Fitting a Minibinder to the Copper Chaperone PCu(A)C

How does a small protein grip a surface where leucines, prolines and aromatic rings lie among charged side chains? Covering such a patch displaces water from oily and polar groups alike, and each needs a suitable partner. Our target, the copper chaperone PCu(A)C from Actinomycetes, poses this problem across a stretch of strands and loops.

The target sequence: MAVPVTTDITPVEKSYWIRWLPNALPAAGYVTLKNSSGQSFDVSKIKSPDYQSVTIYETVVDEESSKMVKLDKFTIPAEGEFVFTPGKHHLKLEKPTRLLTPGDIAQIIFFLSDGKVFKINMPIRTSPELY

The starting binder, 94 residues long: NRVRRRRSRRNGRLYLSINARVKGSLAGRIELRDQMDELKDAAKDADVEIEKEVEFDDDEISLDFTAYIDDKPGSEDLADDIEDYVLKVLRNVR

Backbone model:
């Protein structure tokens, strides 16, 4: 059965990518999501055909260090954005279902609280695309 | 740029140490800190503990990095992978 695809969420250009990390370690996913609607959306479920597990992490600065804390959900505000970027939030991507290397593309599927999905193809890189 | 790396073994553990001083910017220091934070968090899934410190003074970025790896079959390969990653990141510091 097909799940309806949202028209309310769009990715910011050049904001989405996956940081490749050594093979035994999880990868990190980034994207900025814009919400053009007057309705906020919660996202508590994220899946991928390319990773067995996708979870949400926040970076919390604790005095002179930082640590990463798992979140059960995040909210994309009405007429606003939610930002996954190094130092703020990331997707933890575990157990790839196939061999993935820099230059490959992986799909991430965000399930919105209105029952629709946002799908995005993210390039895998060793570092961010710089100016 | 100056990069020193060594390995040692003690009490059933492999210690990977990397100490570096490289030319860079404040933005480069922030990016390196983020990269090291992400590596440290990801390494927990492989039972690797990482201690690291990233500083910036003038136009120099410093990294003091230690990974603690249980000394068992495959630990040298894991250390190689982590070392290669850190060295690649250091080469690309802005």

Nothing here rests on a binding experiment; structures and outcomes alike are predictions. Each candidate makes one replacement in the incumbent, the best design so far, and is compared with it.

We begin in the binder's first helix, where Gln35 just grazes target Arg19. Does Gln35→Asp make the binder–target association less stable? Result: Yes, association is predicted to become less stable. No reliable pose emerges for this candidate, so contacts cannot tell us why.

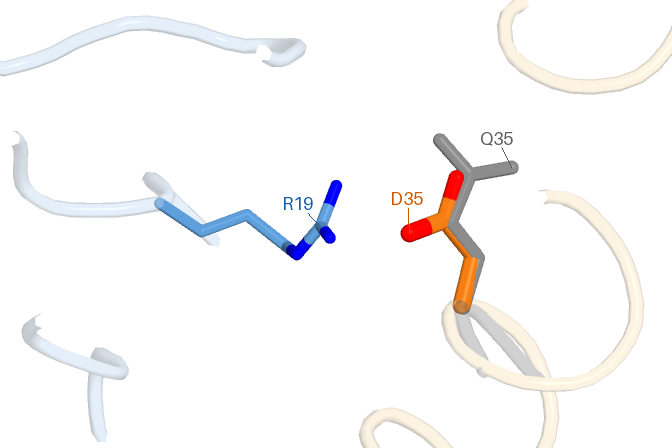
Gln35→Asp is laid onto the earlier design's pose near target Arg19, with the old side chain gray, the new one orange and the target's residues blue. Throughout, dashed lines are the polar contacts of just the one model drawn; some don't hold up in repeat predictions, and the text doesn't count them.

Farther along that helix, Ala42 rests against target Leu25 and Pro26. Is binding better after Ala42→Ile, or not? Result: It is predicted to be worse. The pose is uncertain, but a branched side chain may be too bulky so close to this loop.

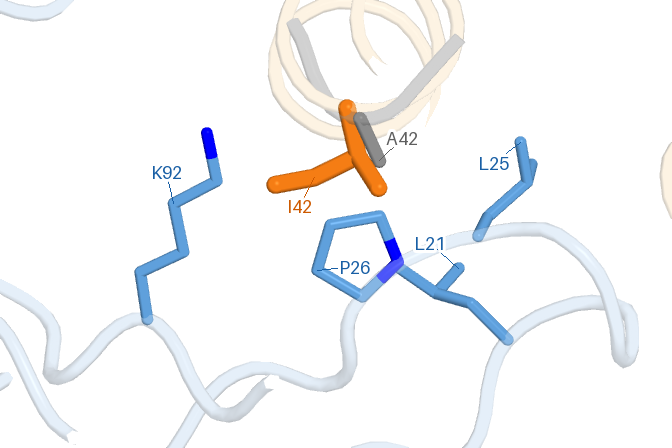
Ala42→Ile is laid onto the earlier design's pose beside target Leu21, Leu25, Pro26 and Lys92.

In the binder's second helix, Tyr85 lies on target Leu21 and Pro22. Is the interaction likely to be reinforced by Tyr85→Met? Result: No, it is predicted to be left much as it is, and we keep tyrosine. Methionine covers the same two residues, suggesting that a flexible nonpolar chain can stand in for the ring.

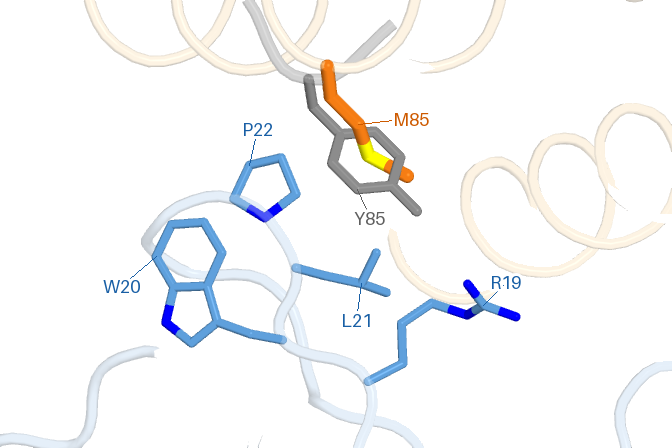
Tyr85→Met is shown with target Arg19, Trp20, Leu21 and Pro22.

Binder Asp41, in the first helix, touches target Met68. Does Asp41→Phe render the binder less effective at binding? Result: No, it is predicted to be more effective, and this candidate becomes the incumbent. The ring keeps Met68 and also reaches Tyr57, His90 and Lys92 on the target's strands. It probably fills a space that the short, charged aspartate leaves open.

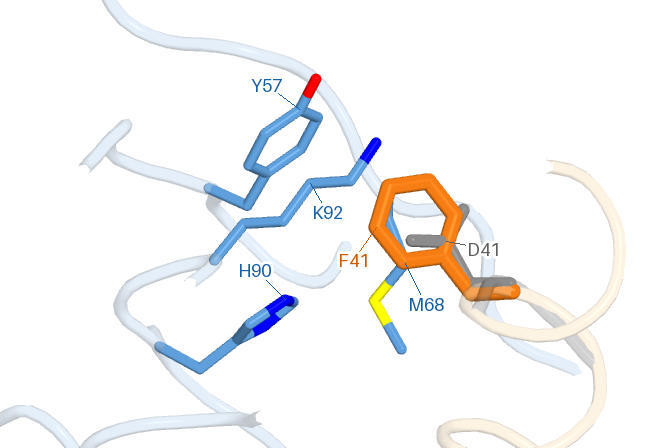
Asp41→Phe is shown among target Tyr57, Met68, His90 and Lys92.

Lys88, in the binder's second helix, leans on target Thr126. Does Lys88→Tyr make the association less stable? Result: Yes, the modelled association is less stable. Tyrosine reaches target Trp20 and Pro102 as well as Thr126, but binder Phe41 loses target Tyr57 and His90. Accommodating one ring may pull the other from its seat.

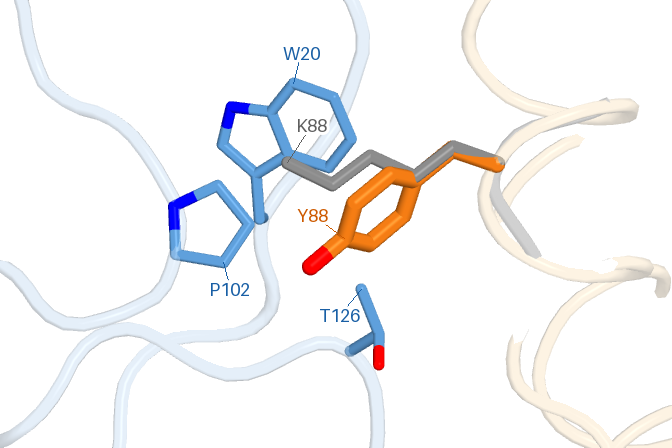
Lys88→Tyr is shown near target Trp20, Pro102 and Thr126, with the old binder laid onto the new pose.

Take the same lysine, still against target Thr126. Is binding better after Lys88→Met, or not? Result: Better, yes, by prediction, and Met88 joins Phe41 in the incumbent. The contact is still with Thr126. Perhaps a slender, uncharged chain settles there without the cost of stripping water from a charge or making room for a ring.

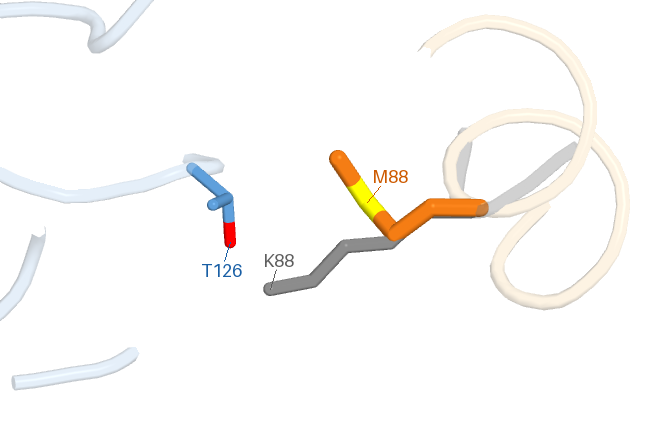
Lys88→Met is shown beside target Thr126.

Binder Ala46, in the first helix, scarcely reaches target Ala24 and Leu25. Is the interaction likely to be reinforced by Ala46→Glu? Result: No, it is expected to stay about the same, so alanine remains. Glutamate sits against both loop residues, but bringing a charge beside nonpolar groups may cancel the gain in contact.

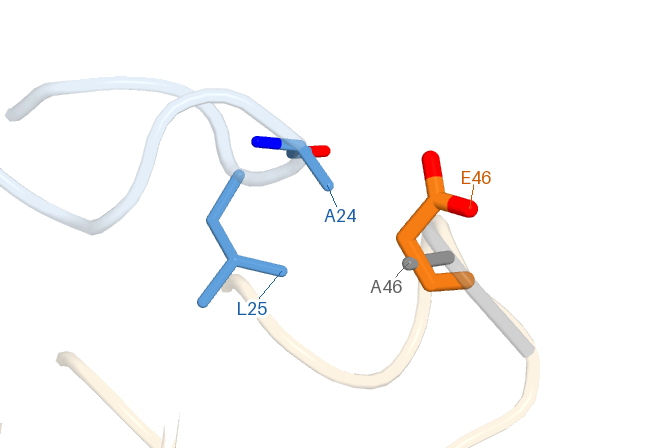
Ala46→Glu is shown with target Ala24 and Leu25.

In the incumbent, binder Tyr85 now meets target Trp20, Leu21 and Pro22. Does Tyr85→Phe render the binder less effective? Result: Yes, it is predicted to bind far less effectively. Phenylalanine keeps all those neighbors, while binder Asp37 loses its hydrogen bond to target Ser66 and binder Gln35 gains one to the backbone of target Thr126. Since methionine is tolerated here, the missing hydroxyl alone is a poor explanation, and the contacts do not account for so large a loss.

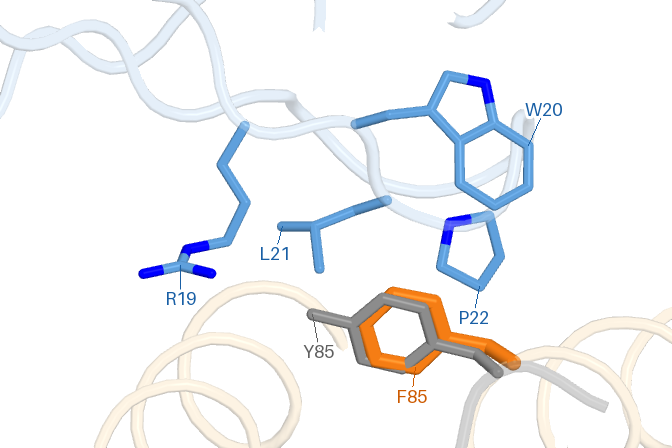
Tyr85→Phe is shown with target Arg19, Trp20, Leu21 and Pro22.

Ile82, in the binder's second helix, only brushes target Pro22. Does Ile82→Ala make the association less stable? Result: Yes, its computed stability falls. Alanine makes no lasting target contact. Binder Asp81 gains a hydrogen bond to target Asn23, but binder Ala42 and Tyr85 lose target Pro26 and Trp20, respectively. Isoleucine may help by holding the binder's helices in position.

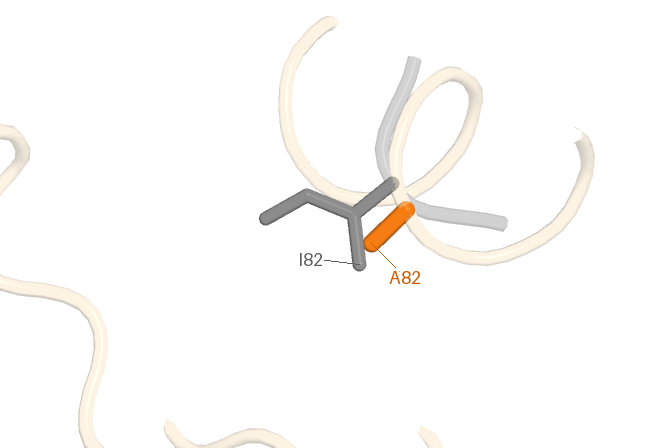
Ile82→Ala is shown with no target residue close enough to draw.

Binder Asp37, in the first helix, hydrogen-bonds to target Ser66. Is binding better after Asp37→Trp, or not? Result: No, predicted binding is worse. Tryptophan lies against target Ser66 and Met68 without that bond, and the added packing apparently fails to compensate.

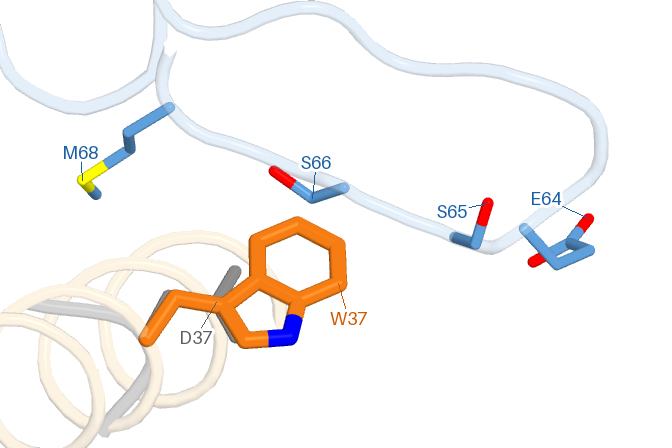
Asp37→Trp is shown near target Glu64, Ser65, Ser66 and Met68.

Binder Asp37 therefore keeps its bond to target Ser66. Is the interaction likely to be reinforced by Asp37→Tyr? Result: No, the prediction is that it is undermined. Tyrosine touches target Val61 and Ser66, again without the hydrogen bond. Both replacements suggest that this spot suits a small polar group better than a large ring.

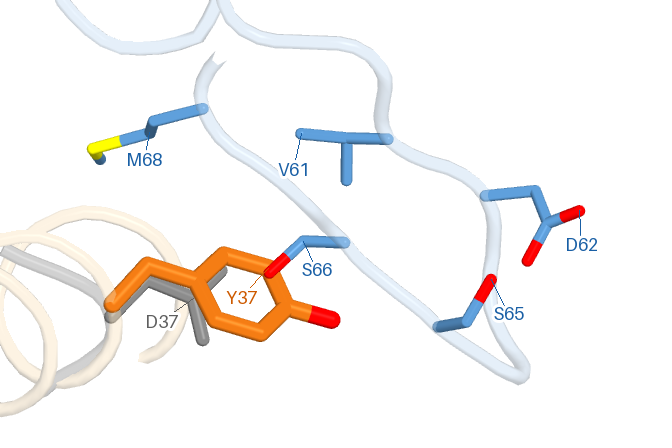
Asp37→Tyr is shown near target Val61, Asp62, Ser65, Ser66 and Met68.

Return to binder Phe41, seated among target Tyr57, Met68, His90 and Lys92. Does Phe41→Ser render the binder less effective? Result: Yes, far less effective in the model. Serine retains only Met68, and binder Tyr85 slips off target Trp20. So small a side chain presumably cannot span the patch.

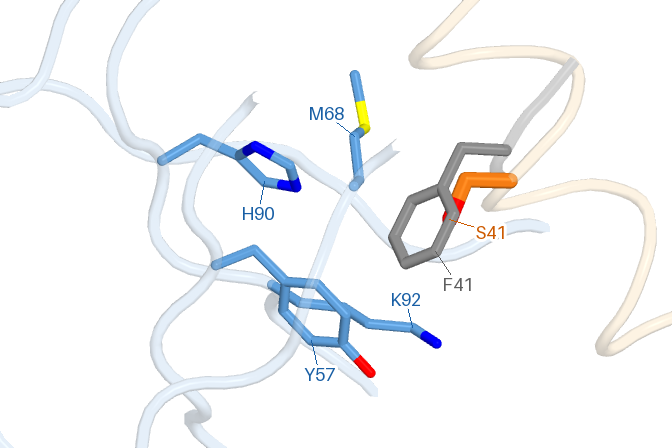
Phe41→Ser is shown among target Tyr57, Met68, His90 and Lys92.

Leu78, in the binder's second helix, makes glancing contact with target Ala24. Does Leu78→Tyr make the association less stable? Result: No, predicted stability is about the same, and leucine stays. Tyrosine and binder Asp81 both engage target Asn23, and binder Leu39 takes over from Asp81 against target Pro22, while binder Ala42 loses target Pro26. The gains and losses along this loop seem to balance.

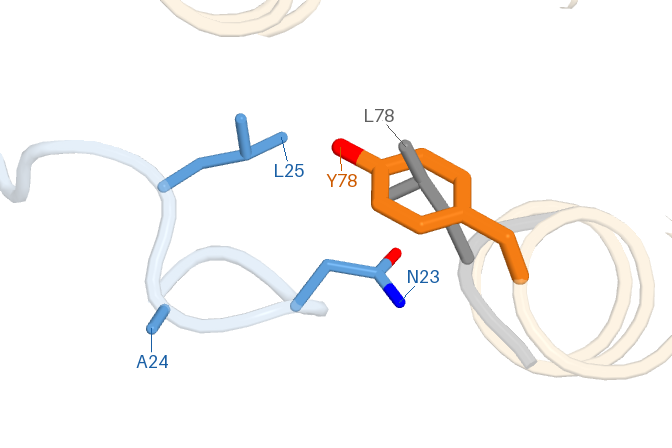
Leu78→Tyr is shown beside target Asn23, Ala24 and Leu25.

Consider again the binder ring that touches target Tyr57, Met68, His90 and Lys92. Is binding better after Phe41→Asp, which restores the starting residue, or not? Result: It is predicted to be far worse. No dependable pose is available, though losing the ring's broad packing is a likely cause.

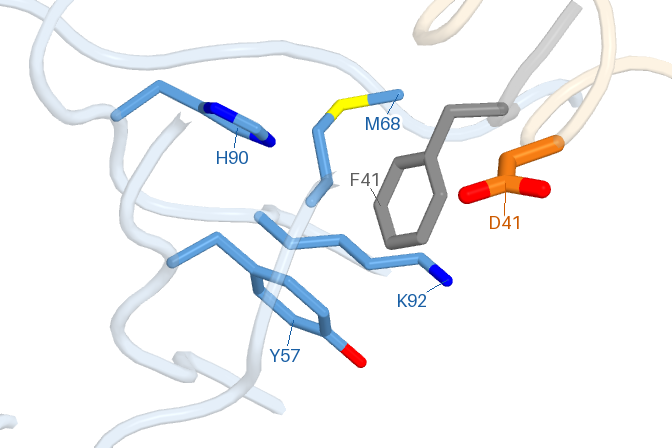
Phe41→Asp is shown with target Tyr57, Met68, His90 and Lys92.

With binder Phe41 still on that same patch, is the interaction likely to be reinforced by Phe41→Ile? Result: No, it is expected to be greatly undermined. Isoleucine touches only target Met68, while binder Asp34 leaves target Pro86 and binder Asp37 loses its bond to target Ser66. Being nonpolar appears insufficient here; the reach and flat face of the ring probably matter.

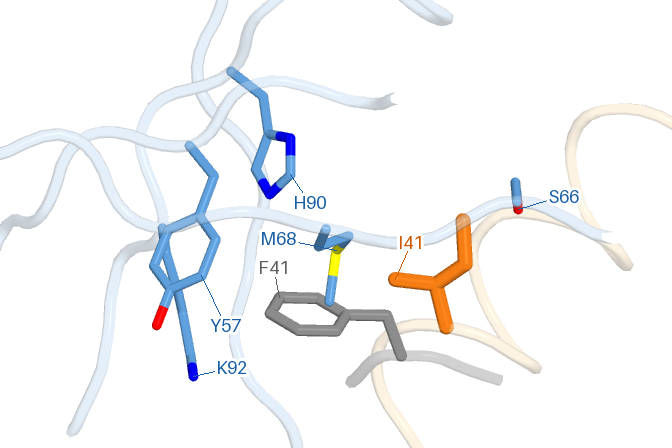
Phe41→Ile is shown with target Tyr57, Ser66, Met68, His90 and Lys92.

Binder Glu38, in the first helix, lies against target Arg19 in a salt bridge and hydrogen-bonds to target Tyr30. Does Glu38→Ile render the binder less effective? Result: No, it is predicted to be far more effective, and Ile38 enters the incumbent. Isoleucine nestles against target Leu21, Ala28, Met68 and His90, and binder Ala42 regains target Leu25. Filling this largely nonpolar recess apparently outweighs losing both the glutamate's polar links and the bond from binder Asp37 to target Ser66.

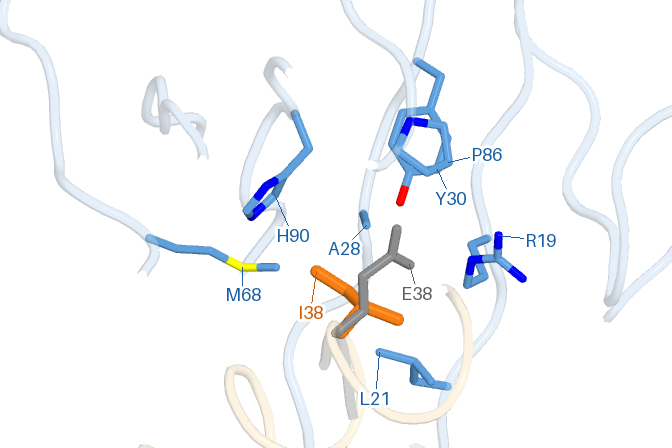
Glu38→Ile is shown among target Arg19, Leu21, Ala28, Tyr30, Met68, Pro86 and His90.

Binder Gln35 now lightly touches target Arg19 and Thr126. Does Gln35→Glu make the association less stable? Result: Yes, the modelled association is far less stable. Glutamate forms a salt bridge with Arg19, and binder Asp37 recovers its bond to target Ser66. However, binder Glu31 loses its own bridge to Arg19 and its contact with target Pro128, and binder Ile38 loses target Leu21. An extra acid may compete for the arginine and shift the helix, which could also explain the aspartate result at this position.

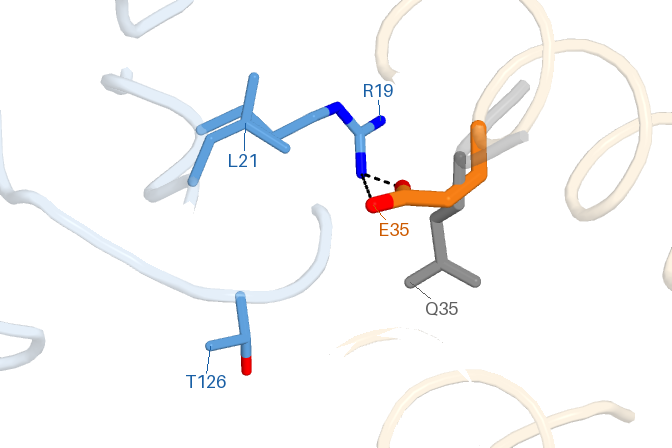
Gln35→Glu is shown near target Arg19, Leu21 and Thr126.

The best design overall carries Glu38→Ile, Asp41→Phe and Lys88→Met. It is predicted to bind far better than the start, and its interface is modelled with confidence.

Its sequence: NRVRRRRSRRNGRLYLSINARVKGSLAGRIELRDQMDILKFAAKDADVEIEKEVEFDDDEISLDFTAYIDDKPGSEDLADDIEDYVLMVLRNVR

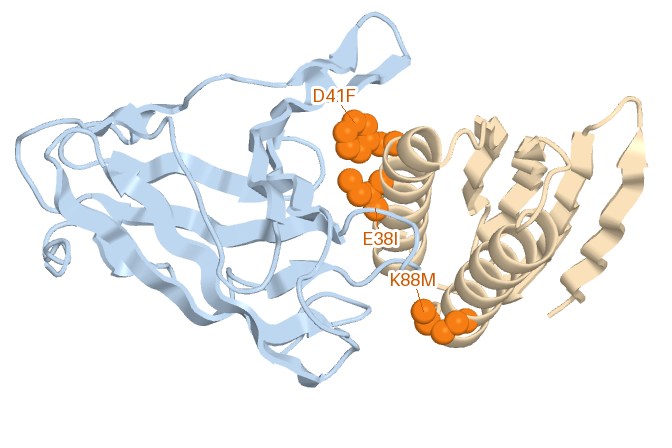
The whole final complex is shown with the target pale blue, the binder pale orange and the side chains that differ from the start as orange spheres.

What, then, does this target want? The predictions favor a nonpolar center on the binder's first helix: a branched aliphatic side chain at 38 against target Leu21, Ala28, Met68 and His90, an aromatic ring at 41 against target Tyr57, Met68, His90 and Lys92, and a small residue at 42. In the final model, salt bridges flank this center, joining binder Glu31 to target Arg19 and binder Asp45 to target Lys92, although no candidate replaces either acid.

On the binder's second helix, the predictions favor tyrosine at 85 against the target's Trp20 to Pro22 loop, with methionine tolerated in the starting design, along with methionine at 88 and isoleucine at 82. They argue against acids at binder position 35, large rings at 37, serine, aspartate or isoleucine at 41, isoleucine at 42, alanine at 82, phenylalanine at 85 and tyrosine at 88. Throughout, a new contact has to be weighed against whatever it disturbs elsewhere.